The starting design was a 73-residue minibinder directed at a DUF5106 domain-containing protein from Rikenella. The complexes described here were modeled, and every binding outcome is a prediction drawn from them rather than a measurement.

Target sequence: MIMKLTIPTLLGISVWLASCGGTPRKPKPEAAWQREAKFRTFLNLTMTGQEDSARHVLDTLLDFYAGDSTAFRQMEAFLTPPLSDPNSRLRNDELYIPLLEAVIASPFYDSVEKVRPRYRLEMASKNRVGRPAADFTYTLADGTQGTLYGIEAPFTLVYINNPDCHACEQLQAAMAASPVIGGRLAAGRLKIVAIYPDEDLEAWRRHRGEVPTQWINGYDAGLAMRRQSLYDLRAIPSIYLLDKDKRVLLKDCASVDQLEAYLVRHGC

Starting design: MKKSSYDEDDDKELSNREILSGYFSFVHSVFKMVGAKVSEEEIEKLIEKIYESLTKYHKISEEEYEEIAKEVM

Structure prediction before any mutation:
């Protein structure tokens, strides 16, 4: 229940009109950390079940500034980094897509300026939640090959990794130590495919022993993931959780805690 | 004020006030950043438009909306 704050500051009633000079005082600019904090609060609302209403707020904001070139450009430059940065825990393609679409539709950007946004939109639109994941071929250390769609399990975890990546080492160790993940592997509910999408096979071979033997651990011999842009490879490590038909349940996750919460909450 | 032993933490859901305050604070922050080109009348229209769109999702009275909007601005 929400209580109204009906008690005004009776002793503190202030005249907001200019007290001298007769012109309104220009508001002080916010500090950058204050703006960032308010944007982070907004983005966190999507994580607490408010994604639909937060999406509508964003759409309304984009429409409101659609006729003002300077304002729209400033707003776009402010909104883009937390949504798109591979190191941002607040990255969210479901909010980034409408921003990109608004930029592409806008008359304020010329065709050259739209090249990167169109590429970003293409990449952000890949492997969306509820859509089929892109298939790929993996090659094991013994030369045996398989495909993502050839993996039969109620759930499949795609783990895109690099062997020389500290963040990958941390995520990998956390997944290997997780009782939530381990229990589902042992029960046959989940399979993990670790896929290395780059060309330095010697680095991959040197580090392959660090990957748990229960996981499928392979590399993309044809470099198809990169050459055909099957997945966004800027955000490595990257995790995708798929159902039995390889439809995406969780996209581009970089947190074991988030993955564990999802598996538990949804009975995976 | 009625004292309630009702424990809102038990549900771990954000109240409509918290949600609306978060949205208005964000929108107002963007407005201040792009600043001098947009009047106070225009920010009031933007806040009102967002409130109207949110009534589809949340039960928010006009009085509550006005209190939150005043607090944010």
């Amino acid at each position: 229940m929400i209580m109204k704050l009906t008690i005004p500051t009776l002793l503190g009633i202030s005249v907001w009109l200019a007290s001298c000079g007769g012109t309104p005082r220009k508001p002080k600019p916010e500090a950058a950390w204050q703006r960032e904090a308010k944007f982070r609060t907004f983005l966190n609302l999507t994580m607490t079940g408010q994604e639909d209403s937060a999406r509508h707020v964003l759409d309304t904001l984009l429409d409101f500034y659609a006729g003002d070139s300077t304002a729209f450009r400033q707003m776009e430059a402010f909104l883009t980094p937390p949504l798109s940065d591979p190191n941002s825990r607040l990255r969210n393609d479901e909010l980034y897509i409408p921003l990109l679409e608004a930029v592409i539709a806008s008359p304020f950007y010329d065709s050259v300026e739209k090249v990167r946004p169109r590429y970003r939109l293409e990449m952000a639109s890949k492997n969306r939640v509820g859509r089929p994941a892109a298939d790929f071929t993996y090659t094991l250390a013994d030369g045996t090959q398989g495909t993502l769609y050839g993996i039969e399990a109620p759930f499949t975890l795609v783990y895109i990794n690099n062997p020389d990546c500290h963040a990958c080492e941390q995520l990998q160790a956390a997944m290997a130590a997780s009782p939530v993940i381990g229990g589902r592997l042992a029960a046959g509910r989940l399979k993990i495919v670790a896929i290395y999408p780059d060309e330095d096979l010697e680095a991959w071979r040197r580090h392959r022993g660090e990957v748990p033997t229960q996981w499928i651990n392979g590399y993309d011999a044809g470099l198809a993931m990169r050459r055909q842009s099957l997945y966004d490879l800027r955000a490595i490590p990257s995790i995708y959780l798929l159902d039995k038909d390889k439809r995406v349940l969780l996209k581009d996750c970089a947190s074991v805690d988030q993955l564990e919460a999802y598996l538990v909450r949804h009975g995976c | 004020m009625k004292k309630s032993s009702y424990d809102e933490d038990d549900d771990k859901e954000l109240s409509n006030r918290e949600i609306l305050s978060g949205y208005f604070s964000f929108v107002h922050s963007v407005f201040k950043m792009v600043g001098a080109k947009v009047s106070e009348e225009e920010i009031e229209k933007l806040i009102e438009k967002i409130y109207e769109s949110l009534t589809k999702y949340h039960k928010i009275s006009e009085e509550e909306y006005e209190e939150i909007a005043k607090e944010v601005m």

The binder met a mostly helical face of the target with its second and third helices. On helix 2, Y23 lay against target F42, L45, S53, A54 and V57, while F26, V30, M33 and V34 covered a largely hydrophobic stretch that included target F39, L61, Y65, M75 and F78. On helix 3, L46, K49, I50, L54 and Y57 ran along the target from D52 to F64. Each variant carried one substitution and was compared with the parent sequence, the best design up to that point.

## Variant 1: S25E

S25E on helix 2 gave a predicted loss in binding. The serine had rested against target K38, and although glutamate could in principle pair with that lysine, it only grazed K38 and T41. The binder shifted, picking up contacts with target L45 and F78, while its S29 lost both a hydrogen bond to target E30 and its packing on K38. The longer side chain may have fitted this spot poorly despite its complementary charge.

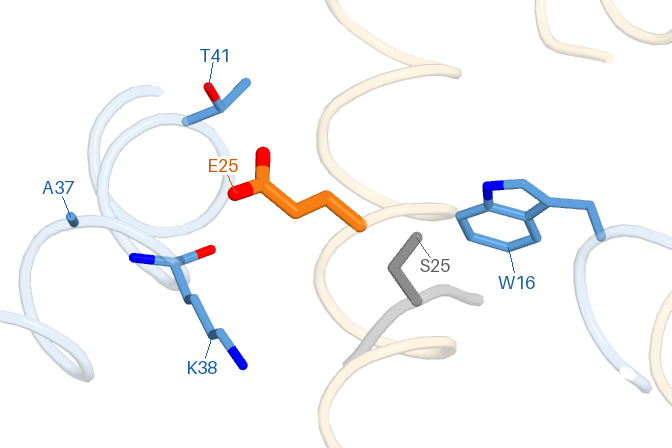
S25E near target K38 and T41, with the old side chain in gray, the new one in orange and target residues in blue. Each close-up shows one of several predicted models, with close polar atoms joined by dashes; a bond that most other predictions lack is treated as absent in the text.

## Variant 2: Y23K

With Y23K, the design was far less likely to bind, by the model. The tyrosine ring had sat among target F42, L45, A54 and V57, and the residue had hydrogen-bonded to target S53 and the backbone of A54. The lysine variant could not be placed reliably on the target. Trading a broad ring for a thin, charged chain probably left this mostly nonpolar pocket underfilled.

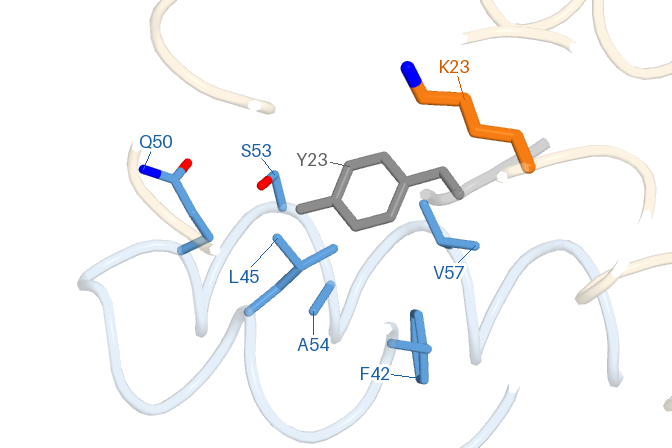
Y23K laid onto the parent's pose, among target F42, L45, Q50, S53, A54 and V57.

## Variant 3: N16I

Computed binding went down sharply with N16I. This helix 2 asparagine had made no lasting contact with the target, yet the model found no dependable binding arrangement once it became isoleucine. The contacts do not explain the result, though an effect on the binder's own structure is possible.

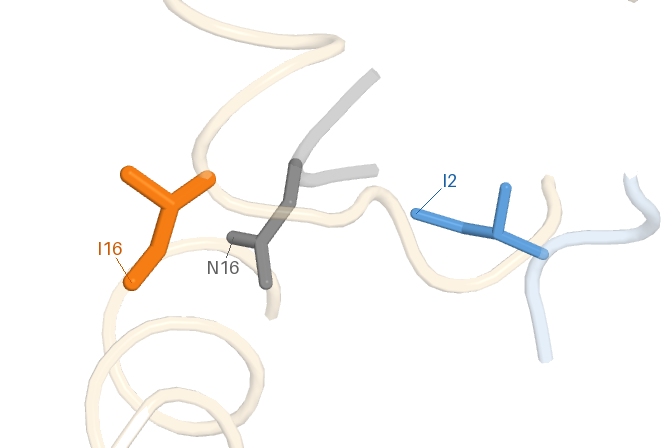
N16I laid onto the parent's pose, with target I2.

## Variant 4: F31A

F31A, also on helix 2, was predicted to bind better. Phenylalanine and alanine each only brushed target Y65, so the changes in contact were on helix 3. There, binder L46 gained packing on target Y65, and binder K49 moved from target T60 to F64. Removing a bulky ring that offered the target little may have let helix 3 settle against these aromatic residues. The F31A variant became the parent sequence.

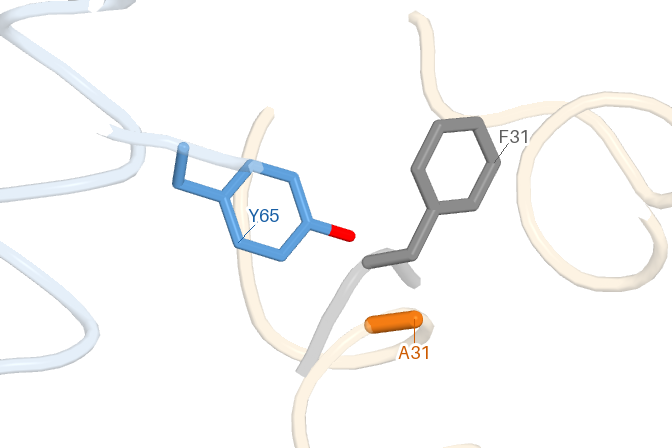
F31A beside target Y65.

## Variant 5: I50K

The I50K variant was expected to be a much weaker binder. Binder I50 had packed from helix 3 against target V57 and T60, and with lysine there the complex had no well-defined pose. A branched hydrocarbon suits the methyl groups of valine and threonine, whereas lysine would probably have had to bury its charge against them.

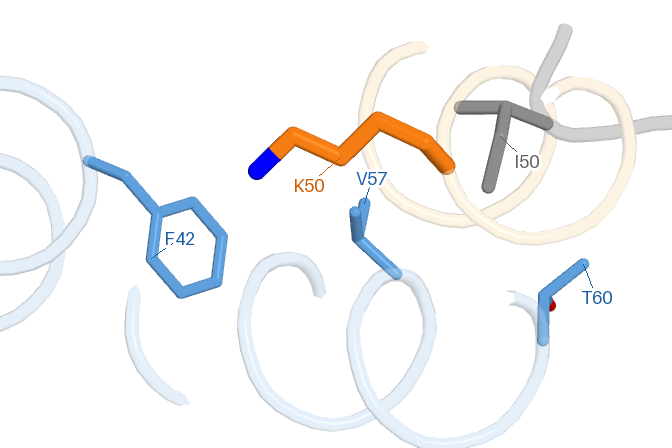
I50K laid onto the parent's pose, near target F42, V57 and T60.

## Variant 6: E41Q

E41Q left predicted binding about where it was. The glutamate, on helix 3, had no consistent partner on the target, and the glutamine made only glancing contact with target P24. Binder L46 lost its packing on target Y65, at no evident cost. The charge at position 41 seemed dispensable, but removing it brought no advantage, so the parent sequence was kept.

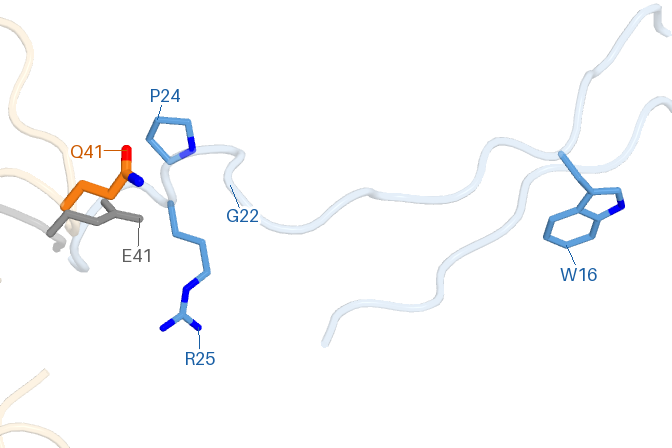
E41Q near target W16, G22, P24 and R25.

## Variant 7: E40K

A large predicted loss followed E40K. In the parent sequence, binder E40 had packed against R25 in a target loop, formed a salt bridge with it and shared a backbone-to-backbone hydrogen bond. Lysine held no stable contact with the target, and the binder changed position. The reversal put a positive charge near target R25 and K26, which likely turned attraction into repulsion and released the loop.

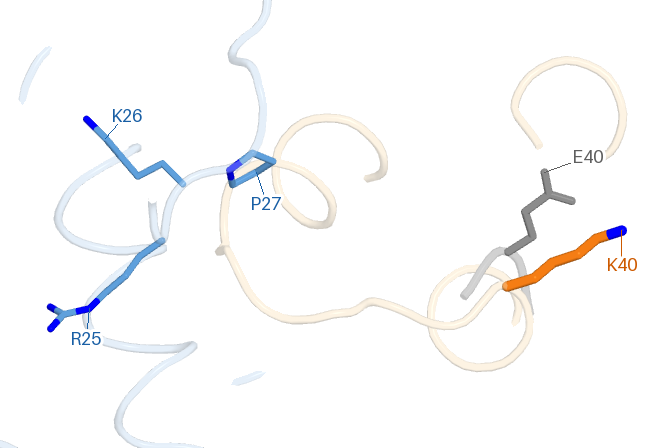
E40K beside target R25, K26 and P27.

## Variant 8: M33E

M33E was predicted to bind worse. The methionine, on helix 2, had lain against target R35 and F78. Glutamate kept the contact with F78 but lost R35, forming no salt bridge with it. As the binder moved, its L14 reached target L45, but the S29 hydrogen bond to target E30 went, as did the packing of binder L46 and K49 on target Y65 and F64. A flexible nonpolar chain seems to suit the surface between an arginine and an aromatic ring better than a carboxylate does.

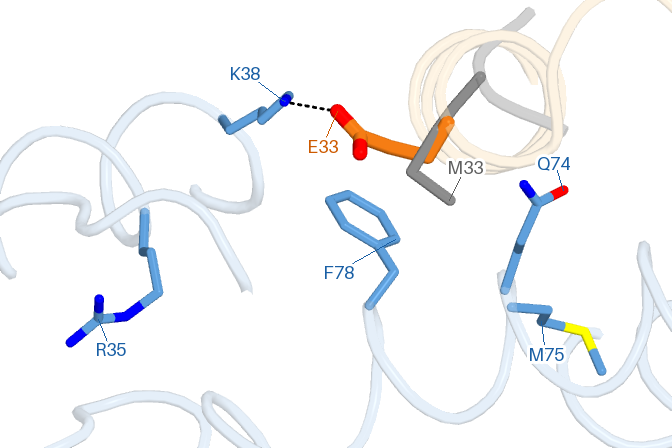
M33E among target R35, K38, Q74, M75 and F78.

## Variant 9: V30H

V30H made binding much less likely, by the model. The valine had nestled among target L61, M75 and F78, and histidine kept only M75 and F78. In the altered pose, new contacts formed with target L45 and F64, but binder Y23 came away from target S53 and lost its hydrogen bond to the backbone of target Q50. The larger, polar ring probably did not fit this hydrophobic site and disturbed helix 2 two turns away.

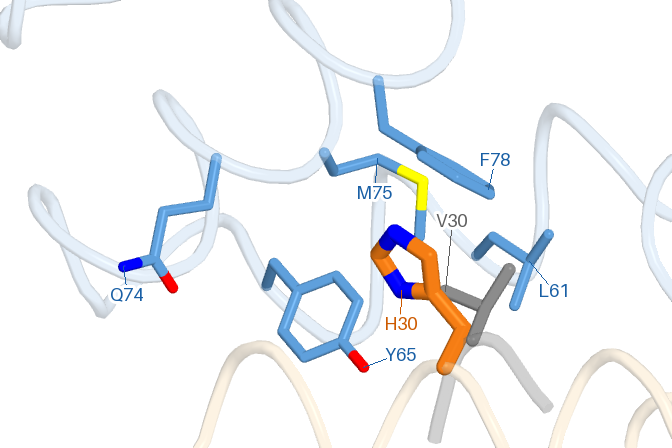
V30H among target L61, Y65, Q74, M75 and F78.

## Variant 10: V27L

With V27L, computed binding fell steeply. The valine had been in light contact with target V57 and L61, and the leucine just reached L61. The binder was displaced, and although its K49 and H58 gained packing on target T60 and Q50, its Y23 lost packing on target S53 and hydrogen bonds to the backbone of Q50 and A54. Both side chains are hydrophobic, so size or shape was the likely problem. Light contact did not necessarily mean room for a larger residue.

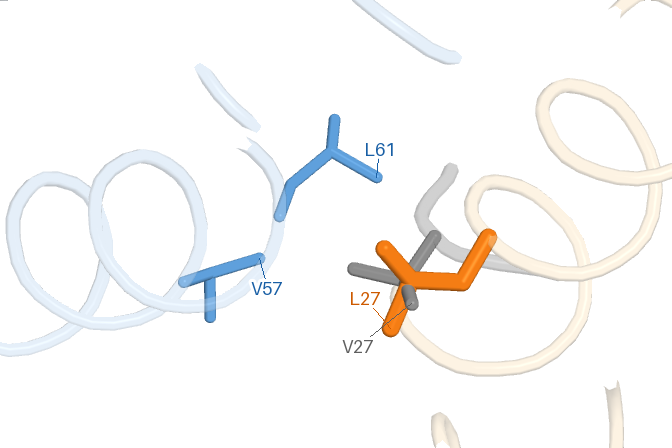
V27L beside target V57 and L61.

## Variant 11: A31K

A31K was expected to make a far weaker binder. The alanine had sat just within reach of target Y65, and the lysine variant gave no trustworthy model of the complex. Since alanine was favored over both phenylalanine and lysine, position 31 appears to suit a small side chain. Lysine may have added the cost of a poorly solvated charge to that of crowding.

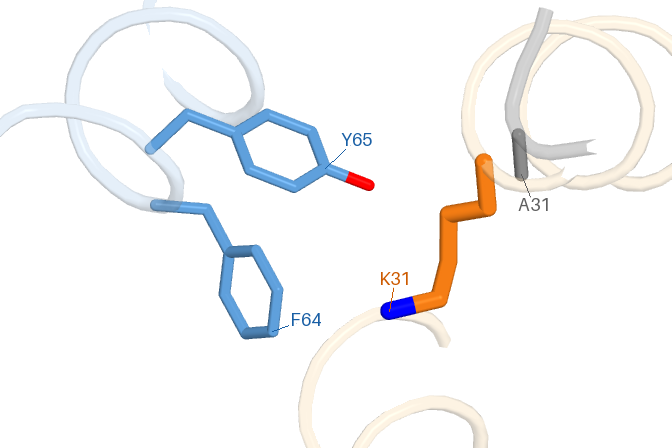
A31K near target F64 and Y65.

## Variant 12: I50R

Predicted binding dropped heavily with I50R. In place of the isoleucine's packing on target V57 and T60, the arginine variant settled into no clear pose, just as the lysine variant had. Together they suggest that this site rejects long, positively charged side chains, though they do not separate length from charge.

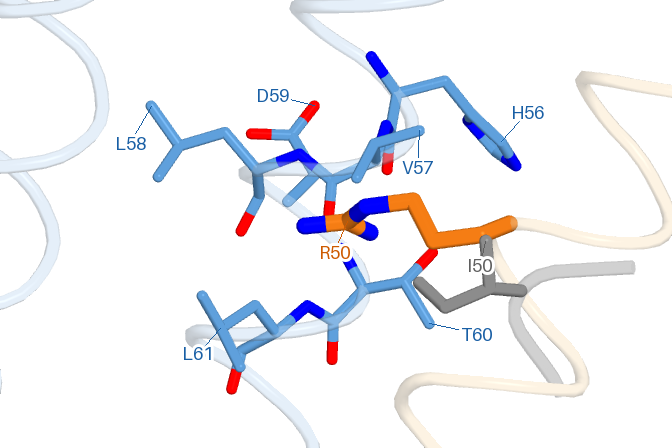
I50R laid onto the parent's pose, beside the target stretch from H56 to L61.

## Variant 13: Y23F

Y23F brought a predicted gain. Removing the hydroxyl cost this position its hydrogen bonds to target S53 and the backbone of Q50 and A54. The phenylalanine kept the packing on target F42, L45, S53, A54 and V57 and added Q50, while binder Y57 drew away from target D52 and S53. The ring was apparently what the pocket needed, and the hydrogen bonds may not have repaid the cost of taking a hydroxyl out of water. Y23F joined F31A in the parent sequence.

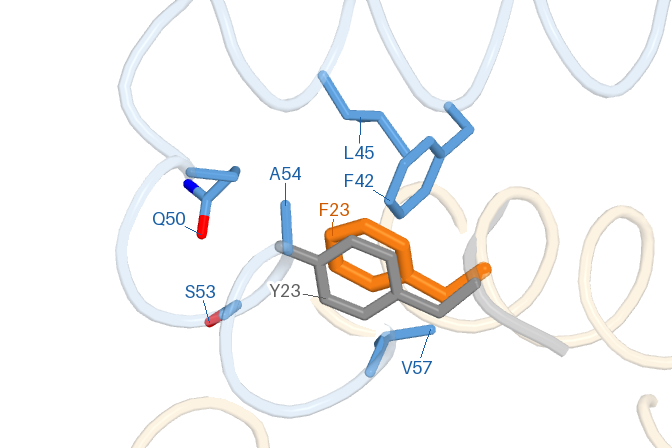
Y23F among target F42, L45, Q50, S53, A54 and V57.

## Variant 14: I19E

The I19E variant was less likely to bind, by the model. Binder I19 had leaned on target Q50, and glutamate touched both Q50 and L45. The pose changed, however, with binder F23 losing target Q50 and binder K32 losing its packing on target K28. A carboxylate beside L45, at the rim of the pocket holding F23, was probably a poorer match than isoleucine despite the added contact.

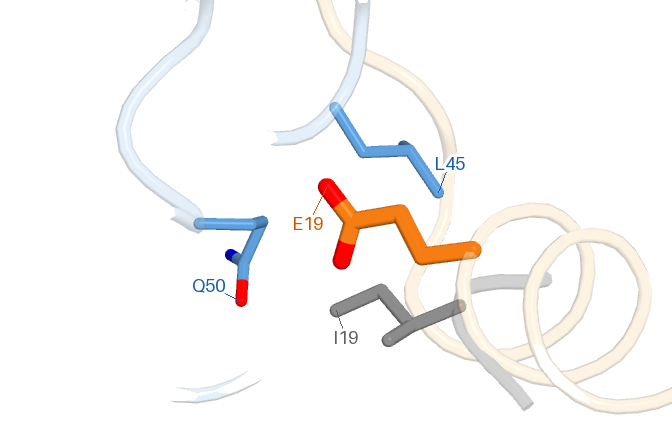
I19E beside target L45 and Q50.

## Variant 15: F23L

F23L was predicted to bind far worse. Leucine kept the phenylalanine's contacts with target F42, L45 and V57 but did not reach Q50, S53 or A54. The binder slipped, and its K32 lost packing on target P27 and K28 along with a hydrogen bond to the K28 backbone. Hydrophobicity alone seemed insufficient here, as only the aromatic side chains tried spanned the whole pocket.

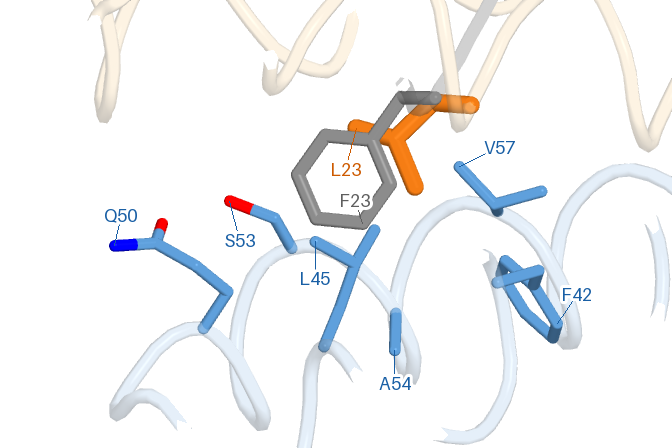
F23L among target F42, L45, Q50, S53, A54 and V57.

## The resulting design

The best design overall carried F31A and Y23F. It was expected to be a much stronger binder than the starting design, and its interface was modeled with confidence.

Final design: MKKSSYDEDDDKELSNREILSGFFSFVHSVAKMVGAKVSEEEIEKLIEKIYESLTKYHKISEEEYEEIAKEVM

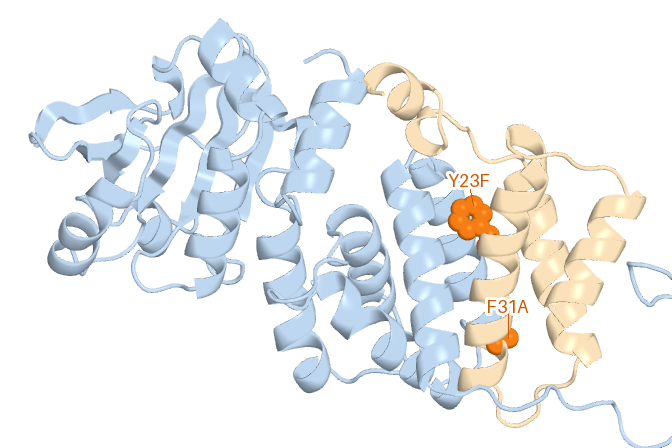
The whole final complex, with the target in pale blue, the binder in pale orange and the side chains changed by Y23F and F31A as orange spheres.

## What this target wants

The predictions favored a closely fitted hydrophobic center. Binder position 23 did best with an aromatic ring, phenylalanine over tyrosine, in the pocket lined by target F42, L45, Q50, S53, A54 and V57. Compact branched residues were preferred at V27 against target L61, at V30 against target L61, M75 and F78, and at I50 against target V57 and T60. Nonpolar I19 and M33 suited the edges, and small side chains were favored at positions 25 and 31. Binder F26, V34, L46 and L54 also carried the hydrophobic interface, though none was varied.

Among the polar positions, the predictions favored an acidic residue at binder position 40, facing target R25, while position 41 accepted glutamate or glutamine. Asparagine was preferred to isoleucine at position 16, for reasons that remained unclear. The changes to avoid, by the model, were charges in or beside the hydrophobic center, a positive charge facing target R25, a smaller nonaromatic residue at 23 and extra bulk at 27, 30 or 31.